Designing an antibody Fv against ribosomal protein bL21

The target was bL21, a protein of the large subunit of the bacterial ribosome. The site combined a largely hydrophobic patch of strands with neighbouring loops.

Target sequence: MSEKQEYAVIACGGKQYQVESGQKLQVERLAGENGSSLLIKEVLLLKSGDSSSVKVGTPFVDGASVTAKIVKQTRGPRTVTFKKKIKQGYTKKQGHRQNLSEILIESINS

Starting design: VH: EVQLVESGGGLVKPGGSLKLSCAASGFDDGIYLMSWVRQTPEKRLELVAHILNTFDYRYYPDTVKGRFTISRDNAKNTLYLQMSSLKSEDTAMYYCTRAELLTKTIDYWGQGTTLTVSS VL: DIVMTQSHKFMSTSVGDRVSITCKASQDISTYLAWYQQRPGQSPKLLIYSASNRHTGVPDRFTGSGSGTDFTFTISSVQAEDLAVYYCQQGRSNLLTFGGGTKLEIK

Computed backbone of the complex, before any changes:
Amino acid sequence: MSEKQEYAVIACGGKQYQVESGQKLQVERLAGENGSSLLIKEVLLLKSGDSSSVKVGTPFVDGASVTAKIVKQTRGPRTVTFKKKIKQGYTKKQGHRQNLSEILIESINS
Amino acid sequence: EVQLVESGGGLVKPGGSLKLSCAASGFDDGIYLMSWVRQTPEKRLELVAHILNTFDYRYYPDTVKGRFTISRDNAKNTLYLQMSSLKSEDTAMYYCTRAELLTKTIDYWGQGTTLTVSS
Amino acid sequence: DIVMTQSHKFMSTSVGDRVSITCKASQDISTYLAWYQQRPGQSPKLLIYSASNRHTGVPDRFTGSGSGTDFTFTISSVQAEDLAVYYCQQGRSNLLTFGGGTKLEIK
């Protein structure tokens, strides 16, 4: 791994993601149409290409942001949730598909 | 299950050195702020140092900067605190801790190891 | 440095009573505040994070509230095992700081 590689850790949809420019990733559904740009300011950690160390935010790194594009709105794999009610002695089965956004990381701004 | 187990505490004369270890296990693949937090004989809790469990990041309060070094060996799942130029006010119970990166909330504490700095 | 102040070092109460412990920050910390319980001879353990959220496995009688600079930790019905020192801690900065602790004594 190159020490000159630039990356960030962002908070998005209650989860944390390590990202770098050019990366596609799936996150919790975001508002916007396919092709929409968004600016993510909740940057928890930033590694710039010229630094051997990272900056950790308090809670967010001041002046840092990540520019991303919504590639498509999608749905995750179907998951099945089982609920067991001990006093009632039955099993409940539920299906669920998570609404997701595929995003492309265009730039990490500092 | 997350476990943090400290070792290496003891009695040291002023000006001396000591290295603490913390065996860590049970982590998922998340990004955490690992820390040493000490509890003085007066029962005050104080941050000693931070290190991320991944990435190259360390932080020291001014009270220990230049005297203490936090480090990790991920192959051994072990966190270290190298202490030098020890003073009587460094006498404390030293805890290895894990904190969530966003909120910096400590969700796991080890059992602690005691350092006594005395003539 | 963000100074965290717990104005009462000691509080005495009885089983079944409601008790509240306060914590004040020297500057705005939003909701980046945690509460820890340290029973005699034990390490601290997390009770409340983000000012008001109970950590997994923490009984419903423990609650937290507040934002900004003024925070309150409440035990709605004190149990004998709640004999402990309670600490607040801010996570707004990388220099984590703790309140001085409030020792709860049970009659």

Every structure and binding effect described here was predicted by computer, not measured. Binder residues are marked HC (heavy chain) or LC (light chain), and unmarked residues belong to the target. Numbering is sequential along each chain. Each step mutated the current lead, initially the starting design, and was judged against it.

1. The first step combined HC Leu101Tyr, HC Leu102Asp and LC Tyr32Gly. Both CDR-H3 leucines had rested on Leu44, the second also on Phe60, while the CDR-L1 tyrosine lay against Pro59. Against the target, these mutations made for a far worse predicted binder. No reliable binding geometry emerged, perhaps because a charge faced hydrophobic residues and Pro59 lost its aromatic partner.

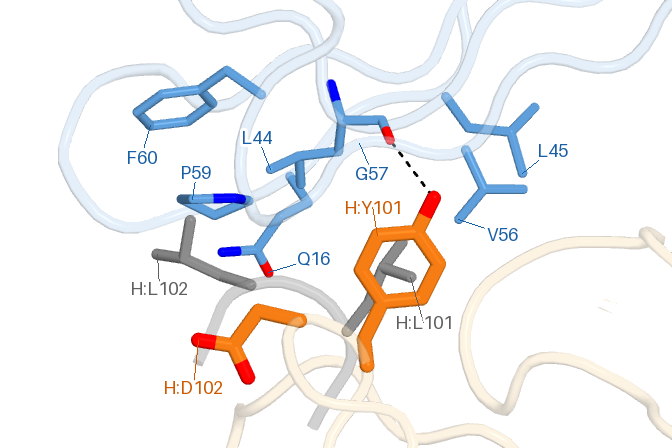
HC Leu101Tyr and HC Leu102Asp near Leu44 and Phe60, with old side chains gray, new ones orange and target residues blue. Throughout, dashed lines are the polar contacts of just the one model drawn; some don't hold up in repeat predictions, and the text doesn't count them.

2. HC Phe55Leu and HC Tyr57Leu, in CDR-H2, came with HC Leu102Ile, beside Leu44 and Phe60. The phenylalanine had touched Tyr7, Val9, Gln18, Leu45 and Val54, and the tyrosine Val54 and Val56. The predicted consequence was weakened binding. The new contacts were uncertain, but leucines may have fitted this broad patch less well than the original rings.

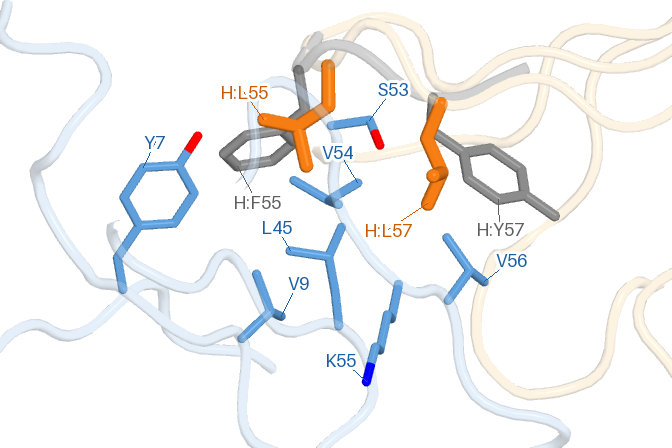
HC Phe55Leu and HC Tyr57Leu, overlaid on the earlier pose, near Tyr7, Val54 and Val56.

3. HC Leu101Ser and HC Leu102Ala shortened the side chains covering Leu44 and Phe60. Once they were introduced, the Fv became a much weaker binder in the model. It could not be placed reliably, plausibly because too much hydrophobic surface went at once.

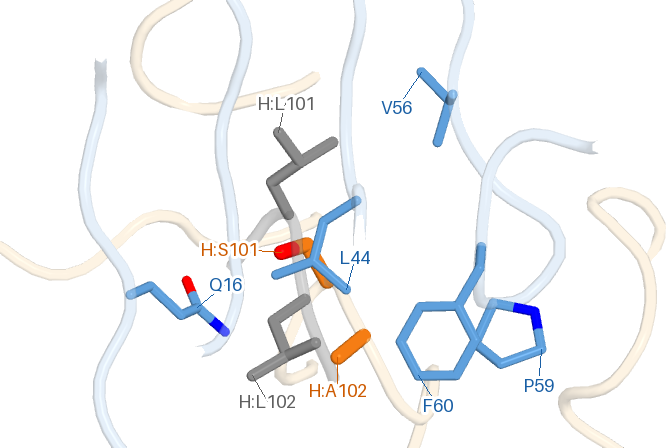
HC Leu101Ser and HC Leu102Ala beside Leu44 and Phe60.

4. HC Tyr57His changed the ring on Val54 and Val56, and HC Leu101Phe the contact with Leu44. Carrying both, the modelled complex appeared less stable than the current lead. The histidine kept only Val56, the phenylalanine reached Val9, Leu44, Leu45 and Val56, and HC Glu100 gained a hydrogen bond to Gln16. However, HC Phe55 left Val54 and HC Lys104 lost its hydrogen bond to the Gly57 backbone, suggesting that the new contacts displaced more useful ones.

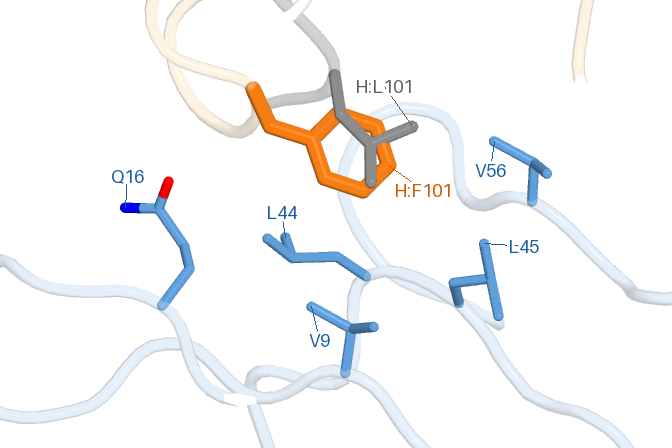
HC Leu101Phe among Val9, Leu44, Leu45 and Val56.

5. HC Leu101Asp, HC Leu102Ile and LC Tyr32Asp altered the residues lying on Leu44, Phe60 and Pro59. They made for a far worse predicted binder, with no dependable placement. Burying carboxylates against nonpolar side chains was probably costly, since they would shed water without gaining partners.

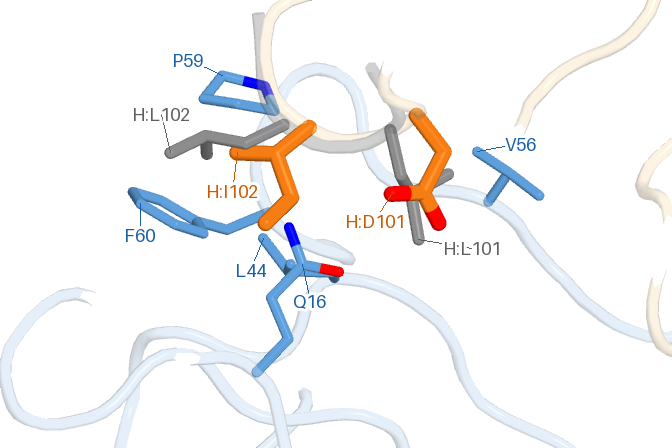
HC Leu101Asp and HC Leu102Ile, overlaid on the earlier pose, near Leu44 and Phe60.

6. LC Tyr32Glu replaced the ring on Pro59, while LC Asn94His changed a CDR-L3 residue that grazed Val56, Gly57 and Thr58. The computed consequence was weakened binding. The geometry was unresolved, though glutamate seemed a poor substitute for an aromatic face against proline.

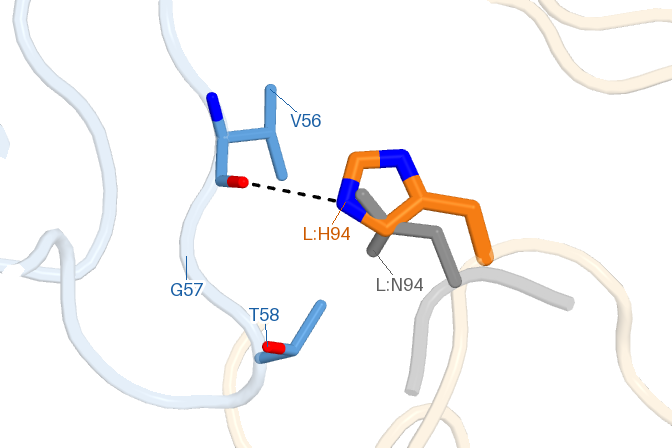
LC Asn94His beside Val56, Gly57 and Thr58.

7. LC Tyr32Arg and LC Arg92Glu changed neighbours of Pro59; the CDR-L3 arginine had also hydrogen-bonded to the Thr58 backbone. With these introduced, the Fv became a weaker predicted binder. Its position was uncertain, but glutamate's inability to donate that hydrogen bond may have contributed.

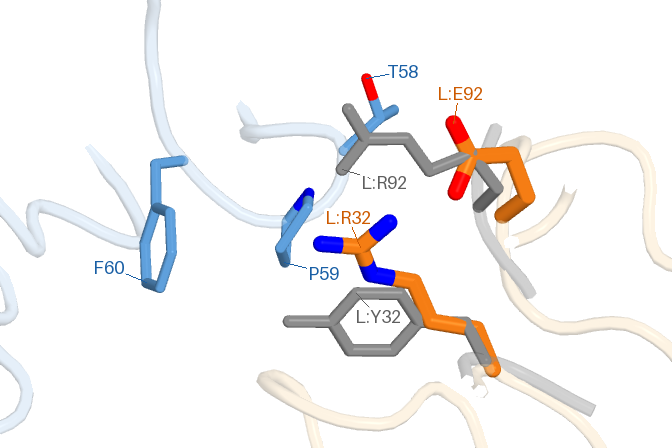
LC Tyr32Arg and LC Arg92Glu near Thr58 and Pro59.

8. This step combined HC Ile31Gly, in CDR-H1, with HC Lys104His and LC Arg92Lys. The isoleucine had touched Val9, the lysine the Gly57 backbone, and the arginine Thr58 and Pro59. The modelled complex appeared far less stable than the current lead. With no trustworthy structure, the loss could not be traced to any one mutation.

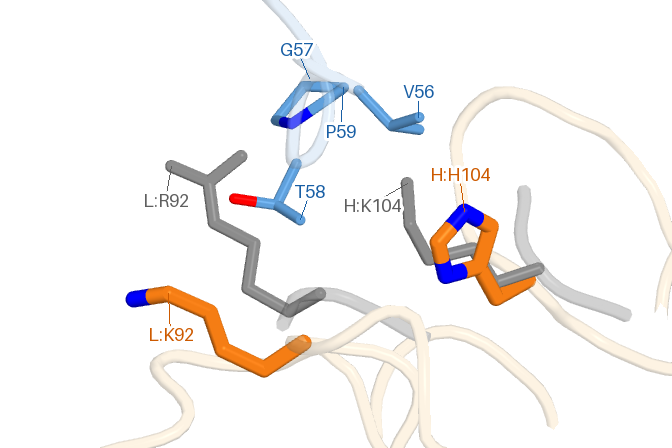
HC Lys104His and LC Arg92Lys along Gly57, Thr58 and Pro59.

9. HC Asp56Ile changed a CDR-H2 residue bonded backbone to backbone with Val54. It came with HC Leu102Arg, at Leu44 and Phe60, and LC Arg92Thr, at Thr58 and Pro59. Together they made for a far worse predicted binder. No clear arrangement emerged; a charge on the hydrophobic patch was one plausible cause.

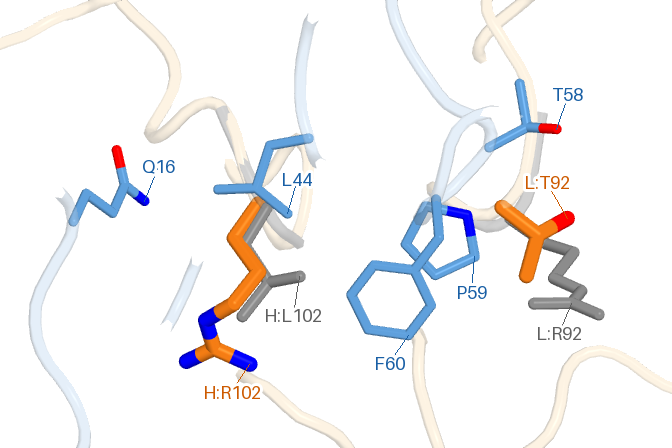
HC Leu102Arg and LC Arg92Thr, overlaid on the earlier pose, near Leu44, Thr58 and Phe60.

10. HC Gly30Met, in CDR-H1, and LC Gly91Ser, in CDR-L3, replaced glycines that had no consistent contact with the target. The predicted consequence was strengthened binding, and both entered the current lead. The methionine lay against Gln16 and the HC Ile31 backbone gained a hydrogen bond to the same residue, although HC Phe55 left Val9. The foothold on Gln16 offered a likely explanation, but the serine, despite making no firm contact, could have helped indirectly.

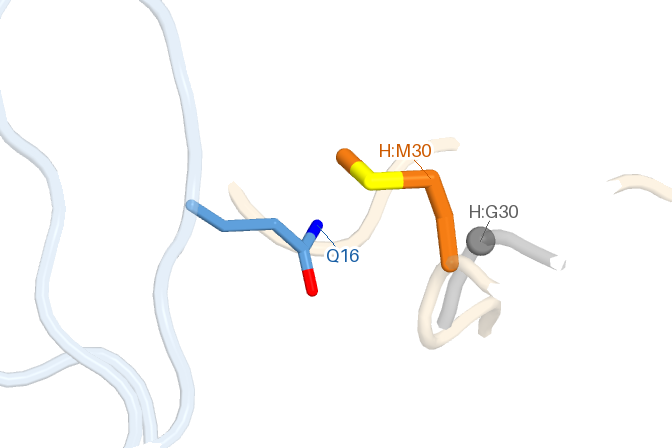
HC Gly30Met beside Gln16.

11. HC Thr103Ile and HC Lys104Phe, in CDR-H3, came with LC Leu96Ala, in CDR-L3. Only the lysine had steadily engaged the target, at the Gly57 backbone. Once these were introduced, the Fv became a much weaker binder in the model. No reliable contacts were available to explain why.

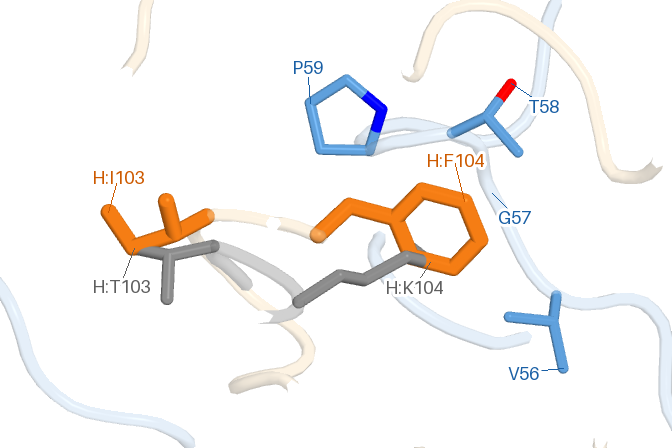
HC Thr103Ile and HC Lys104Phe near Gly57, Thr58 and Pro59.

12. HC Ala99Leu, HC Leu102Thr and HC Lys104Phe all fell in CDR-H3. The alanine had made no lasting contact, the leucine had covered Leu44 and Phe60, and the lysine had bonded to Gly57. Carrying these, the modelled complex appeared far more stable than the current lead, which it replaced. The phenylalanine settled on Thr58 and Pro59, while the threonine only brushed Ala11, Leu44, Pro59 and Phe60. LC Arg92 gained a salt bridge with Asp62 and a hydrogen bond from its backbone to Thr58, whereas HC Asp56 lost Ser53 and Val54. A closer fit to the Thr58 loop probably outweighed the losses. Since step 11 also contained HC Lys104Phe, the accompanying mutations evidently mattered.

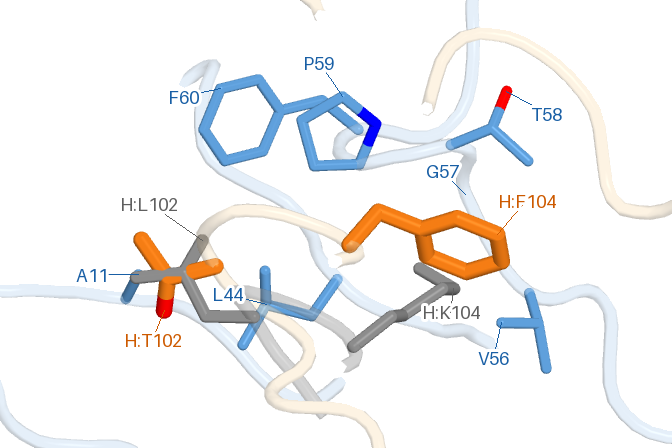
HC Leu102Thr and HC Lys104Phe near Leu44, Thr58, Pro59 and Phe60.

13. HC Met30Ser, HC Ile31Ala and HC Leu101Met changed the side chains on Gln16, Val9 and Leu44, respectively. They made for a far worse predicted binder. Its placement was unresolved, possibly because its hold on the strands had loosened in several places together.

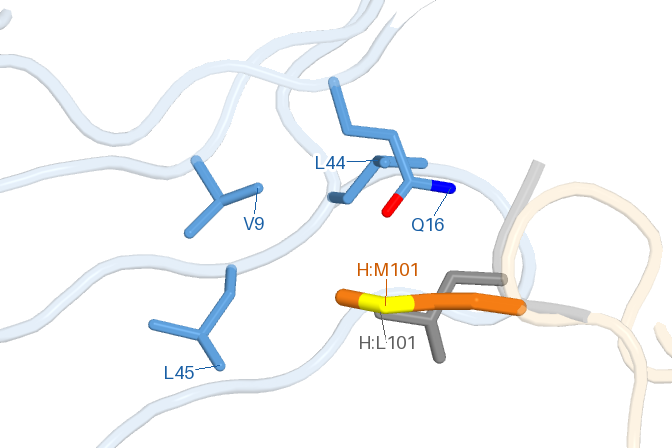
HC Leu101Met near Val9, Leu44 and Leu45.

14. HC Phe55Trp enlarged the ring on Tyr7, Gln18, Leu45 and Val54, while HC Tyr57Asn removed the ring on Val54 and Val56. The computed consequence was greatly weakened binding. Tryptophan kept only Leu45 and Val54, and asparagine traded its packing for a hydrogen bond to the Val54 backbone. That bond, and a new contact between HC Ile31 and Leu45, apparently could not repay the lost aromatic fit.

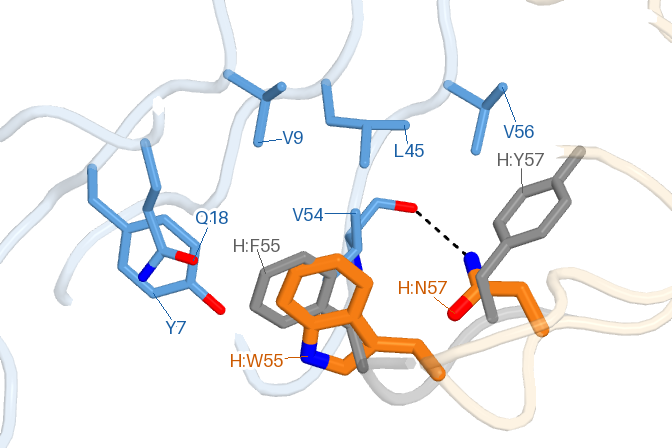
HC Phe55Trp and HC Tyr57Asn among Tyr7, Gln18, Leu45, Val54 and Val56.

15. HC Ile31Ala came with LC Ser91Arg and LC Ser93Gln. The isoleucine had contacted Val9 and Gln16; both CDR-L3 serines had skimmed Thr58, the first also Pro59. With these introduced, the Fv became a much weaker predicted binder. Alanine and glutamine kept the earlier contacts, and arginine pressed against Thr58 and Pro59. Yet HC Phe104 lost Thr58, LC Arg92 lost Asp62 and HC Leu52 lost Val56, suggesting that the added bulk crowded the loop's existing partners.

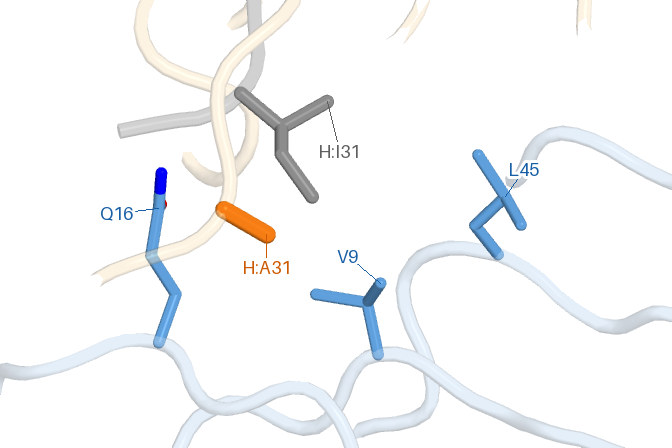
HC Ile31Ala near Val9, Gln16 and Leu45.

16. This step combined HC Met30Thr, LC Tyr32Trp and LC Arg92Leu. The methionine had touched Gln16, the tyrosine Pro59, and the arginine Thr58 and Asp62. The modelled complex appeared far less stable than the current lead. No convincing structure emerged, though leucine's inability to form the salt bridge may have contributed.

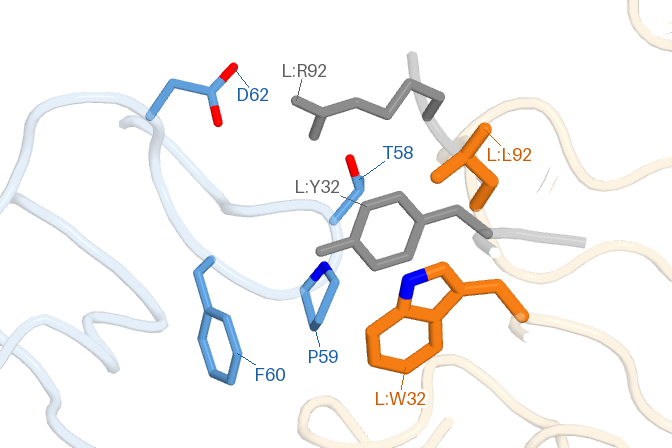
LC Tyr32Trp and LC Arg92Leu near Thr58, Pro59 and Asp62.

17. HC Met30Lys changed the side chain on Gln16, and LC Arg92Met the one bonded to Thr58 and Asp62. The pair made for a worse predicted binder. Lysine kept Gln16 and added a hydrogen bond to the Gly14 backbone, while methionine retained only the bond from its own backbone to Thr58. Losing arginine's salt bridge and side-chain hydrogen bond seemed the likelier cause.

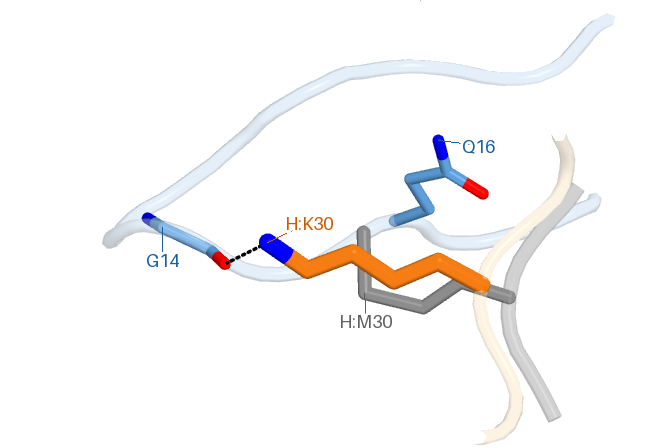
HC Met30Lys beside Gly14 and Gln16.

18. HC Leu33Met, at a CDR-H1 position grazing Val56, joined HC Leu101Phe, at Leu44, and LC Tyr32His, at Pro59. The predicted consequence was greatly weakened binding. All kept their contacts, the phenylalanine added Val56, and HC Thr102 settled against Leu44. However, HC Leu52 lost Val56, HC Phe104 lost Pro59, and LC Arg92 lost its side-chain bond to Thr58. As in step 4, a ring at HC position 101 may have displaced other parts of the interface.

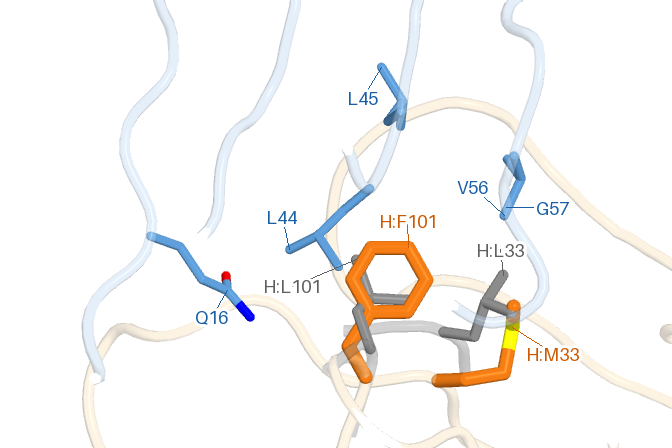
HC Leu33Met and HC Leu101Phe near Leu44 and Val56.

The best design came from step 12 and carried HC Gly30Met, HC Ala99Leu, HC Leu102Thr, HC Lys104Phe and LC Gly91Ser. It was predicted to bind far better than the start, with moderate confidence in its modelled interface.

Final design: VH: EVQLVESGGGLVKPGGSLKLSCAASGFDDMIYLMSWVRQTPEKRLELVAHILNTFDYRYYPDTVKGRFTISRDNAKNTLYLQMSSLKSEDTAMYYCTRLELTTFTIDYWGQGTTLTVSS VL: DIVMTQSHKFMSTSVGDRVSITCKASQDISTYLAWYQQRPGQSPKLLIYSASNRHTGVPDRFTGSGSGTDFTFTISSVQAEDLAVYYCQQSRSNLLTFGGGTKLEIK

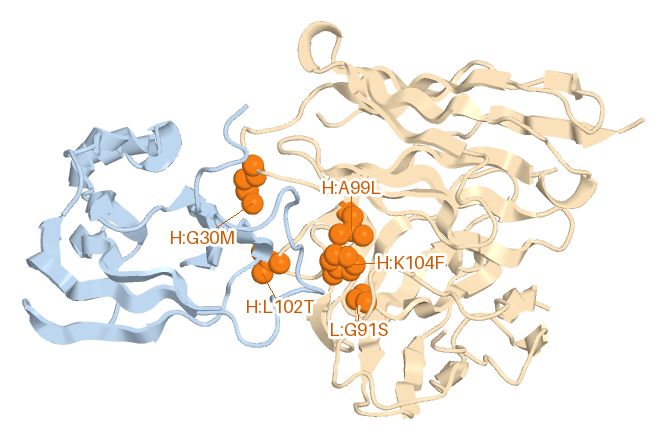
The whole final complex, with the target pale blue, the binder pale orange and side chains that differ from the start as orange spheres.

On the strands and nearby valines, the predictions favored well-fitted hydrophobic side chains: HC Met30 on Gln16, HC Ile31 on Val9 with a backbone bond to Gln16, HC Leu52 on Leu45 and Val56, and HC Leu101 on Leu44. Aromatic rings suited the rest of this surface, with HC Phe55 spanning Tyr7, Gln18, Leu45 and Val54, and HC Tyr57 covering Val54 and Val56. Further along the loop, they favored HC Phe104 and LC Tyr32 around Pro59, and LC Arg92 bonding to Thr58 and Asp62. The phenylalanine's benefit appeared only alongside HC Leu99 and the small HC Thr102.

The predictions disfavored charges facing Leu44 and Phe60, rings at HC position 101, replacement of the CDR-H2 aromatics or LC Tyr32, bulk at LC position 91, and loss of LC Arg92. Because mutations always came in groups, these preferences remained inferences. Added contacts repeatedly failed to improve predicted binding when the hold on the loop from Gly57 to Asp62 was disturbed.